Student: What are the two sequences?

Tutor: The target, a bacterial antitoxin SocA-like Panacea domain-containing protein, is: MQIESYEQPYLNIENPANIDTVIELLVSKGEEIEKPISILKLHKLLYYIQAWHLALYDRPVLRERFQAWVHGPASRSVFDKFKKDKGMYDSLTLGDITRTNSLLSPEILFHVNEVLDVYMKYSGSELEDMTHQEDPWLKARADIPSYQSSENYIQESDMTIYYRARLV

The starting minibinder is: MSKEEEIEEEFARFNEALNNFPLKNATIEEIEEKMESIFEAMKEFFEKNGLENSKIFESAEKHFRFRMAPKREEYLEYLEEEEEE

Structure prediction before any mutation:
Amino acid sequence: MQIESYEQPYLNIENPANIDTVIELLVSKGEEIEKPISILKLHKLLYYIQAWHLALYDRPVLRERFQAWVHGPASRSVFDKFKKDKGMYDSLTLGDITRTNSLLSPEILFHVNEVLDVYMKYSGSELEDMTHQEDPWLKARADIPSYQSSENYIQESDMTIYYRARLV
Amino acid sequence: MSKEEEIEEEFARFNEALNNFPLKNATIEEIEEKMESIFEAMKEFFEKNGLENSKIFESAEKHFRFRMAPKREEYLEYLEEEEEE
């Protein structure tokens, strides 16, 4: 049991990334490549940023938790940020988001960019399909039919185990 | 150029080498050997610069392993598709 390993001075990331700063980075990247991201894609990219940080560093990078929704992992708090003006398939521009004065640490920025280099090429629907086939979402669904709504939380330990097993 | 920028550029070169690695007509062992050779070159770069015990190298190693995983999965899917003919 290695709970105490998370408290090493360097690797003890007690200060998670500011979610609005991460969202700003993601939306800016979509605008830069002239392929604005949808709300659906935003949720999936944030999920993979968290999932791979858990796999690589044994701790979350975002305070937000993800639930096993019909359309794949999603954050209630992120959904609530946009629900007044946007549906899940609507695209985001920098005018739609909260701008911050916060910066990501170099280590976190590097992590986010590495995840984007792998996943940014996929559509929101492609990312949704990928998450539907992966154990963390499947386990959080338990016996709930795939078409039925659920707010069950995806266990971060399941994310760590699953994605770490896929490392070479 | 700052040391951080130099390191980021070298890491990008290793990732480019990994992304451009051809899958056709290679065995899984040849693919793994090529991936390991790329990682060894990265390790030698960090050792040459006195960074082999740094947090920067630890992070670089973690993300190199992260990049290798989808490349291996892509190849295994390719092999499965050929066997199902």

Student: Where is the site?

Tutor: It lies mostly on target helices, with hydrophobic residues such as Trp52, Leu56, Phe110 and Val118 among charged ones such as Glu114, Asp117 and Arg166. Every structure and outcome here is predicted, not measured.

Student: The starting binder has no reliable placement, so its residues have no known contacts. Is Arg67 to His, in its third helix, a gain or a loss?

Tutor: Seemingly a loss, by prediction. The binder remains unplaced, so contacts cannot say why.

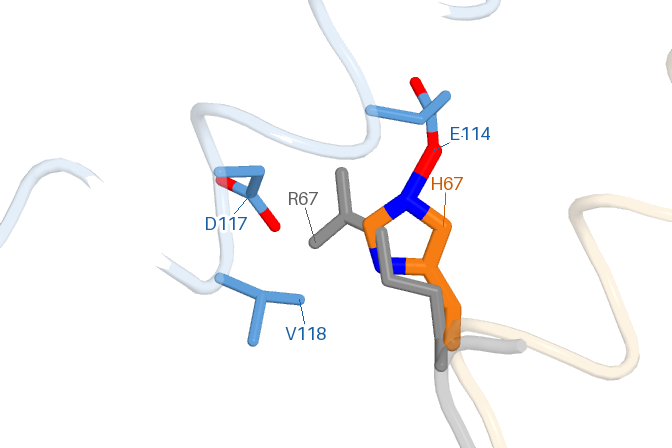
Arg67 to His near target Glu114, Asp117 and Val118, with the old side chain gray, the new one orange and target residues blue. Here and below, any dashes link polar atoms that lie close in one sampled model; a bond that most other predictions lack is treated as absent in the text.

Student: True or false: Lys55 to Val, Met68 to Trp and Ala69 to Met, all in that helix, together strengthen binding.

Tutor: False; predicted binding gets weaker. No dependable placement emerges, and no single change can be blamed.

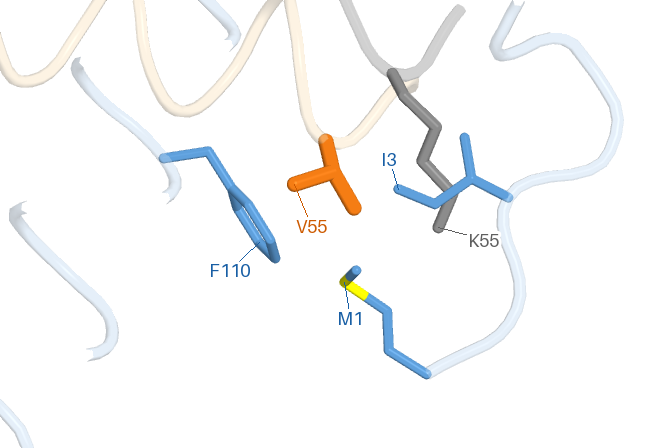
Lys55 to Val, with the old binder laid onto the new pose, near target Met1, Ile3 and Phe110.

Student: Assess whether Glu73 to Asp, further along the helix, damages binding.

Tutor: It doesn't; modelled binding holds about steady. The shorter acid finds no lasting partner on the target, and the starting design remains the current lead.

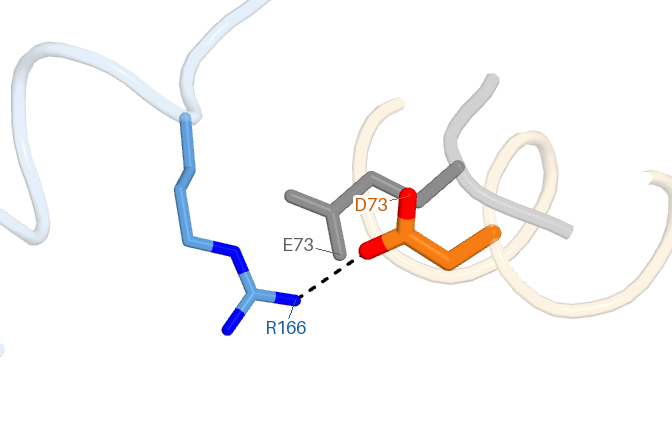
Glu73 to Asp beside target Arg166.

Student: Does Ala69 to Glu make the association less stable?

Tutor: Yes, it is predicted to be less stable. A small side chain becomes larger and charged, but without a trustworthy pose the cause is unclear.

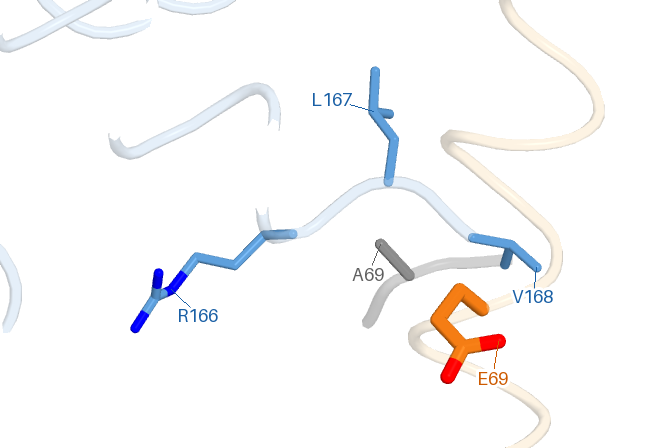
Ala69 to Glu near target Arg166, Leu167 and Val168.

Student: Is Arg67 to Met a gain or a loss?

Tutor: A predicted loss, with the binder still unplaced. Both His and Met give up arginine's positive charge, which may matter here.

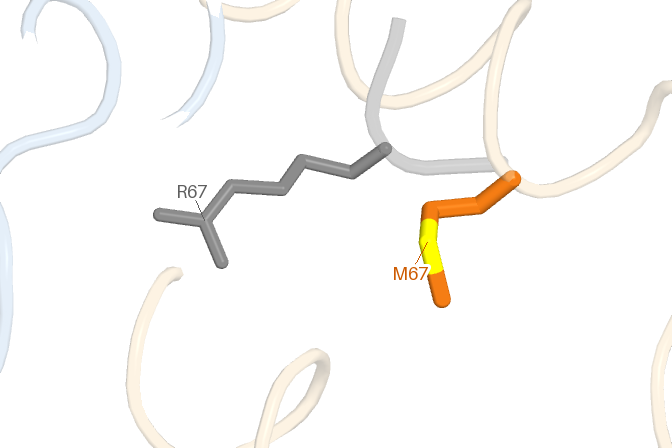
Arg67 to Met, with the old binder laid onto the new pose and no target residue close enough to draw.

Student: True or false: Ser59 to Val, Ala69 to Glu and Glu73 to Trp together strengthen binding.

Tutor: False; computed binding weakens, and the pose stays uncertain. Glu69 was unfavorable alone, so it may contribute. We keep the starting design.

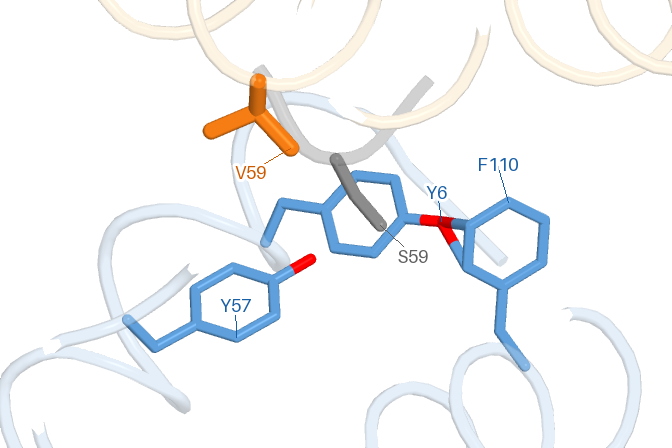
Ser59 to Val near target Tyr6, Tyr57 and Phe110.

Student: Assess whether Pro70 to Val, also in the third helix, damages binding.

Tutor: It doesn't; predicted binding improves greatly. The binder now has a defined placement, with Val70 resting against target Val118. Proline lacks the backbone NH that a helix uses for hydrogen bonding, so replacing it probably steadies this helix, while valine supplies a hydrophobic contact. This becomes the current lead.

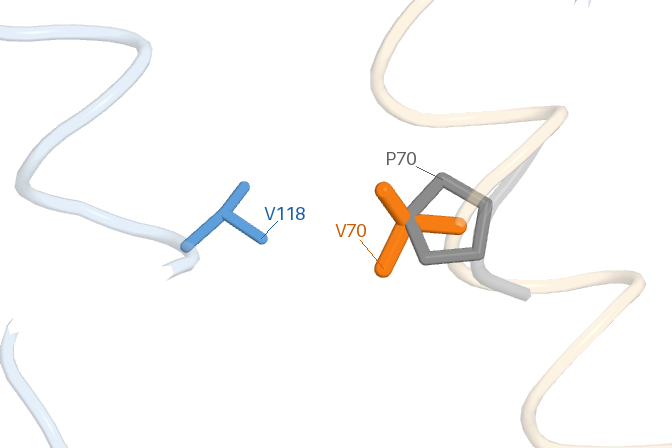
Pro70 to Val beside target Val118.

Student: In that lead, Ala60 grazes target Phe110, Arg67 forms salt bridges with target Glu114 and Asp117, and Glu73 forms one with target Arg166. Do Ala60 to Leu, Arg67 to Trp and Glu73 to Arg make the association less stable?

Tutor: Yes, far less stable in the prediction, and the binder shifts. Leu60 packs against Phe110, but Trp67 only brushes Glu114, and Arg73 puts a positive charge near Arg166. Elsewhere, binder His63 gains a hydrogen bond to target Tyr57, and binder Phe66 reaches target Leu167. Lost salt bridges and charge repulsion plausibly outweigh the additions, though the changes cannot be judged separately.

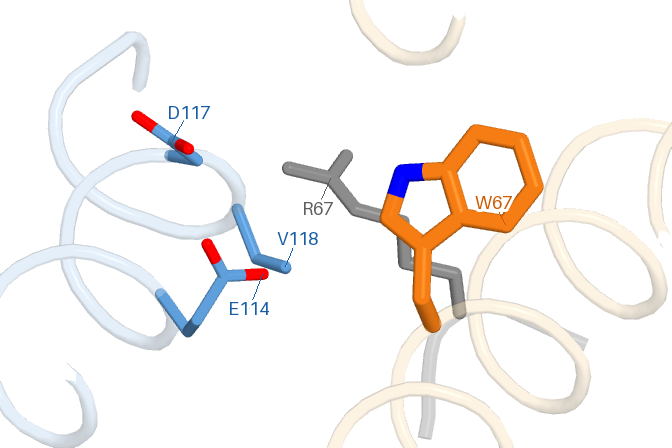
Arg67 to Trp near target Glu114, Asp117 and Val118.

Student: Back on the current lead, where Glu73 pairs with target Arg166, is Glu73 to Asp a gain or a loss?

Tutor: Seemingly neither; the prediction is a wash. Asp73 keeps the salt bridge, and binder Arg72 gains a hydrogen bond to the backbone of Arg166. Either length of acid appears to fit.

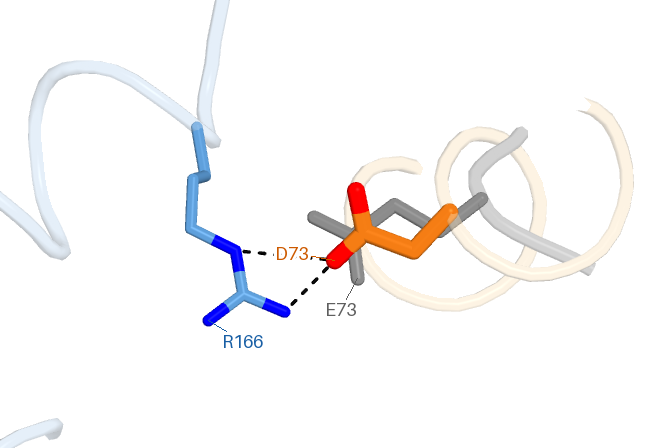
Glu73 to Asp beside target Arg166.

Student: True or false: Glu73 to Tyr, replacing that same bridging acid, strengthens binding.

Tutor: False; expected binding is essentially unchanged. Tyr73 has no steady target contact, but binder Ala69 now lies against Arg166, and Arg72 again bonds to its backbone. The salt bridge seems dispensable, perhaps because these neighbors compensate. The current lead keeps Glu73.

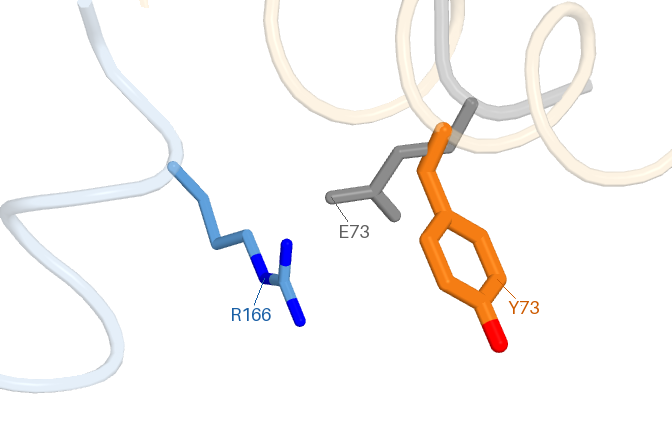
Glu73 to Tyr beside target Arg166.

Student: Binder Phe66 packs against target Trp52, Leu56, Val115, Val118 and Tyr119. Assess whether Phe66 to Met damages binding.

Tutor: It doesn't; modelled binding improves greatly. Met66 contacts Trp52, Glu114 and Val115. Elsewhere, binder Ser59 gains a hydrogen bond to target Tyr57, Arg67 meets target Val118, and Ala69 meets target Arg166. A flexible hydrophobic chain may fit this patch better than a rigid ring, letting the whole helix settle even though the residue itself has fewer partners. Met66 joins Val70 in the current lead.

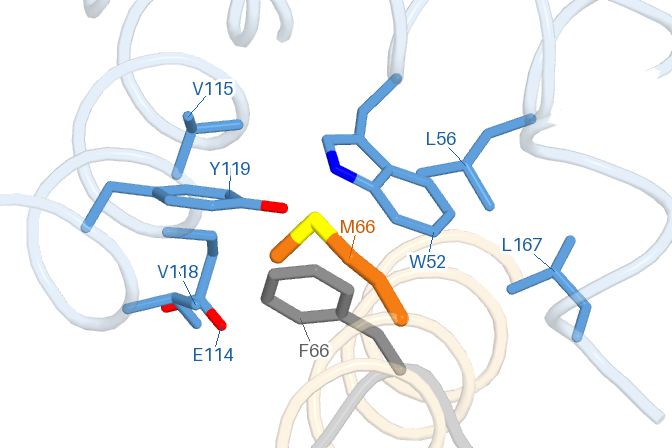
Phe66 to Met among target Trp52, Leu56, Glu114, Val115, Val118, Tyr119 and Leu167.

Student: Binder Ala60 only skims target Phe110. Does Ala60 to Glu make the association less stable?

Tutor: Yes, the computed association is less stable. Glu60 does press against Phe110, but an aromatic face offers a negative charge little in return for displaced water. Extra bulk may also be unwelcome. The change is dropped.

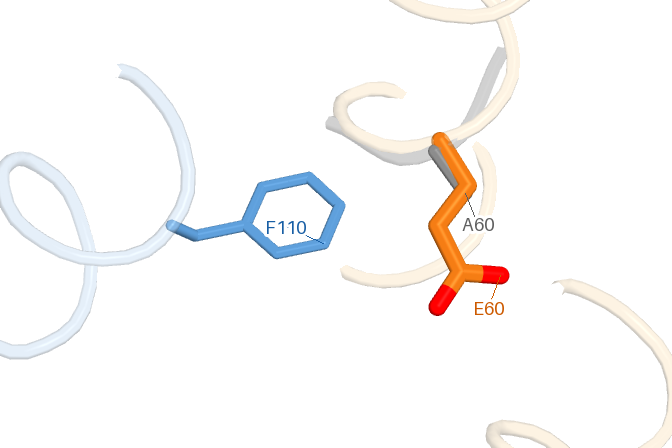
Ala60 to Glu beside target Phe110.

Student: Binder Glu73 now rests against target Arg166. Is Glu73 to Ser a gain or a loss?

Tutor: Neither, by prediction. Ser73 hydrogen-bonds to Arg166. With Asp, Tyr and Ser each making little difference, this position looks tolerant, and Glu73 stays.

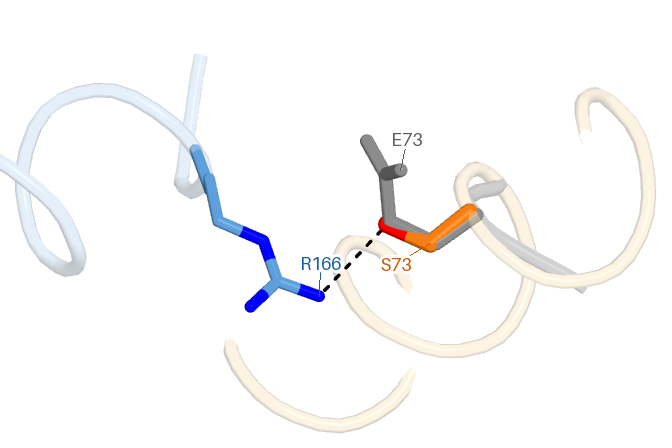
Glu73 to Ser beside target Arg166.

Student: Binder Lys62 packs against target Leu56 and Tyr57 and hydrogen-bonds to the Leu56 backbone. Ala69 lies against target Arg166, while Arg72 grazes it and Val168. True or false: Lys62 to Tyr, Ala69 to Asp and Arg72 to Trp together strengthen binding.

Tutor: False; predicted binding gets much weaker. Tyr62 keeps the packing but loses the hydrogen bond, and Trp72 has no lasting contact. Asp69 forms a salt bridge with Arg166 but also sits against target Trp52, a possibly poor setting for a charge. That would fit the earlier result with Glu69, but any of these changes could be responsible. None is kept.

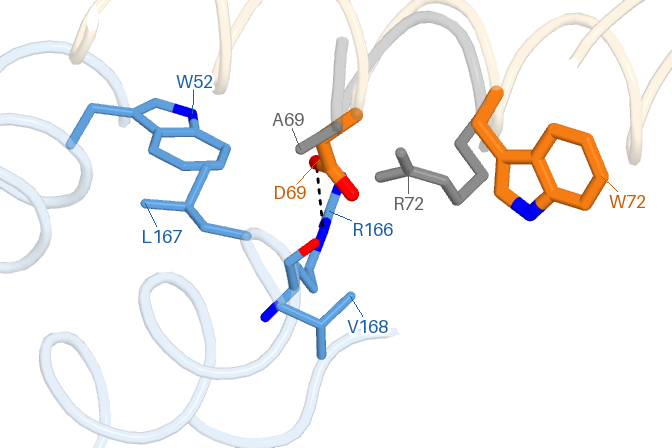
Ala69 to Asp and Arg72 to Trp near target Trp52, Arg166, Leu167 and Val168.

Student: Phe11, in the binder's first helix, packs against target Phe110 and Glu114. Phe21, in a loop, has no steady target contact, and Arg65, in the third helix, just reaches target Leu167. Assess whether Phe11 to Tyr, Phe21 to Ile and Arg65 to Leu together damage binding.

Tutor: They don't; predicted binding improves. Tyr11 preserves the packing and adds a hydrogen bond to Glu114, while Ile21 still has no steady contact and Leu65 only brushes Leu167. Binder Arg72 gains a hydrogen bond to the backbone of target Val168, and Ser59 loses its bond to Tyr57. Tyrosine's hydroxyl is an appealing explanation, but no trial isolates it. All three changes are kept.

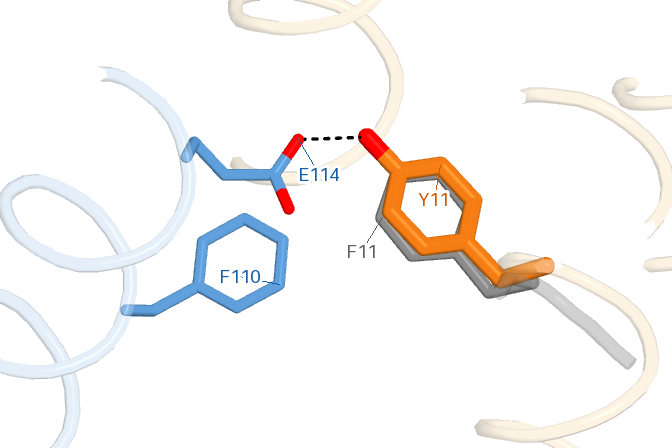
Phe11 to Tyr beside target Phe110 and Glu114.

Student: Which design is best overall?

Tutor: This one, carrying Tyr11, Ile21, Leu65, Met66 and Val70. It has a confidently modelled interface and far better predicted binding than the start: MSKEEEIEEEYARFNEALNNIPLKNATIEEIEEKMESIFEAMKEFFEKNGLENSKIFESAEKHFLMRMAVKREEYLEYLEEEEEE

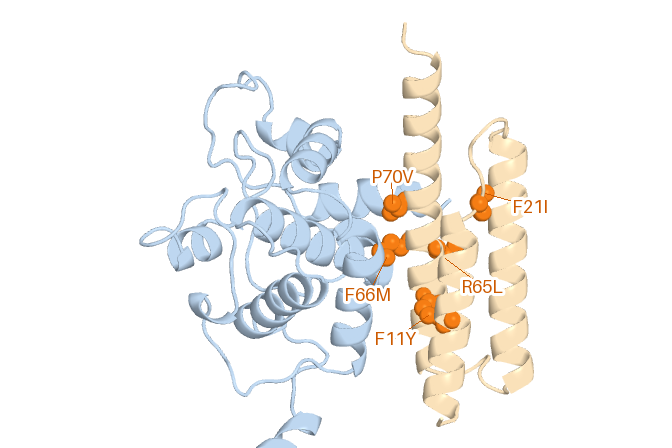
The final complex, with the target pale blue, the binder pale orange and side chains that differ from the start as orange spheres.

Student: What does this target want from a binder?

Tutor: The predictions favor a well-formed third helix with modestly sized hydrophobic side chains: Met66 against target Trp52 and Val115, and Val70 against target Val118 and Tyr119. Those positions have the clearest evidence.

Polar contacts surround them. Binder Arg67 supplies a positive charge for target Glu114 and Asp117, and Lys62 and Arg72 donate hydrogen bonds to the target's backbone. Tyr11 combines packing on target Phe110 with a bond to Glu114. His63, bonded to target His111, and Glu74, paired with target Lys121 and Tyr122, also contribute contacts, though no trial varies them. Position 73 accepts several side chains.

The predictions disfavor proline at 70, a phenyl ring at 66, replacing Arg67, and acids in place of the small Ala60 and Ala69. A positive charge facing target Arg166 is also suspect, though it appears only alongside other changes.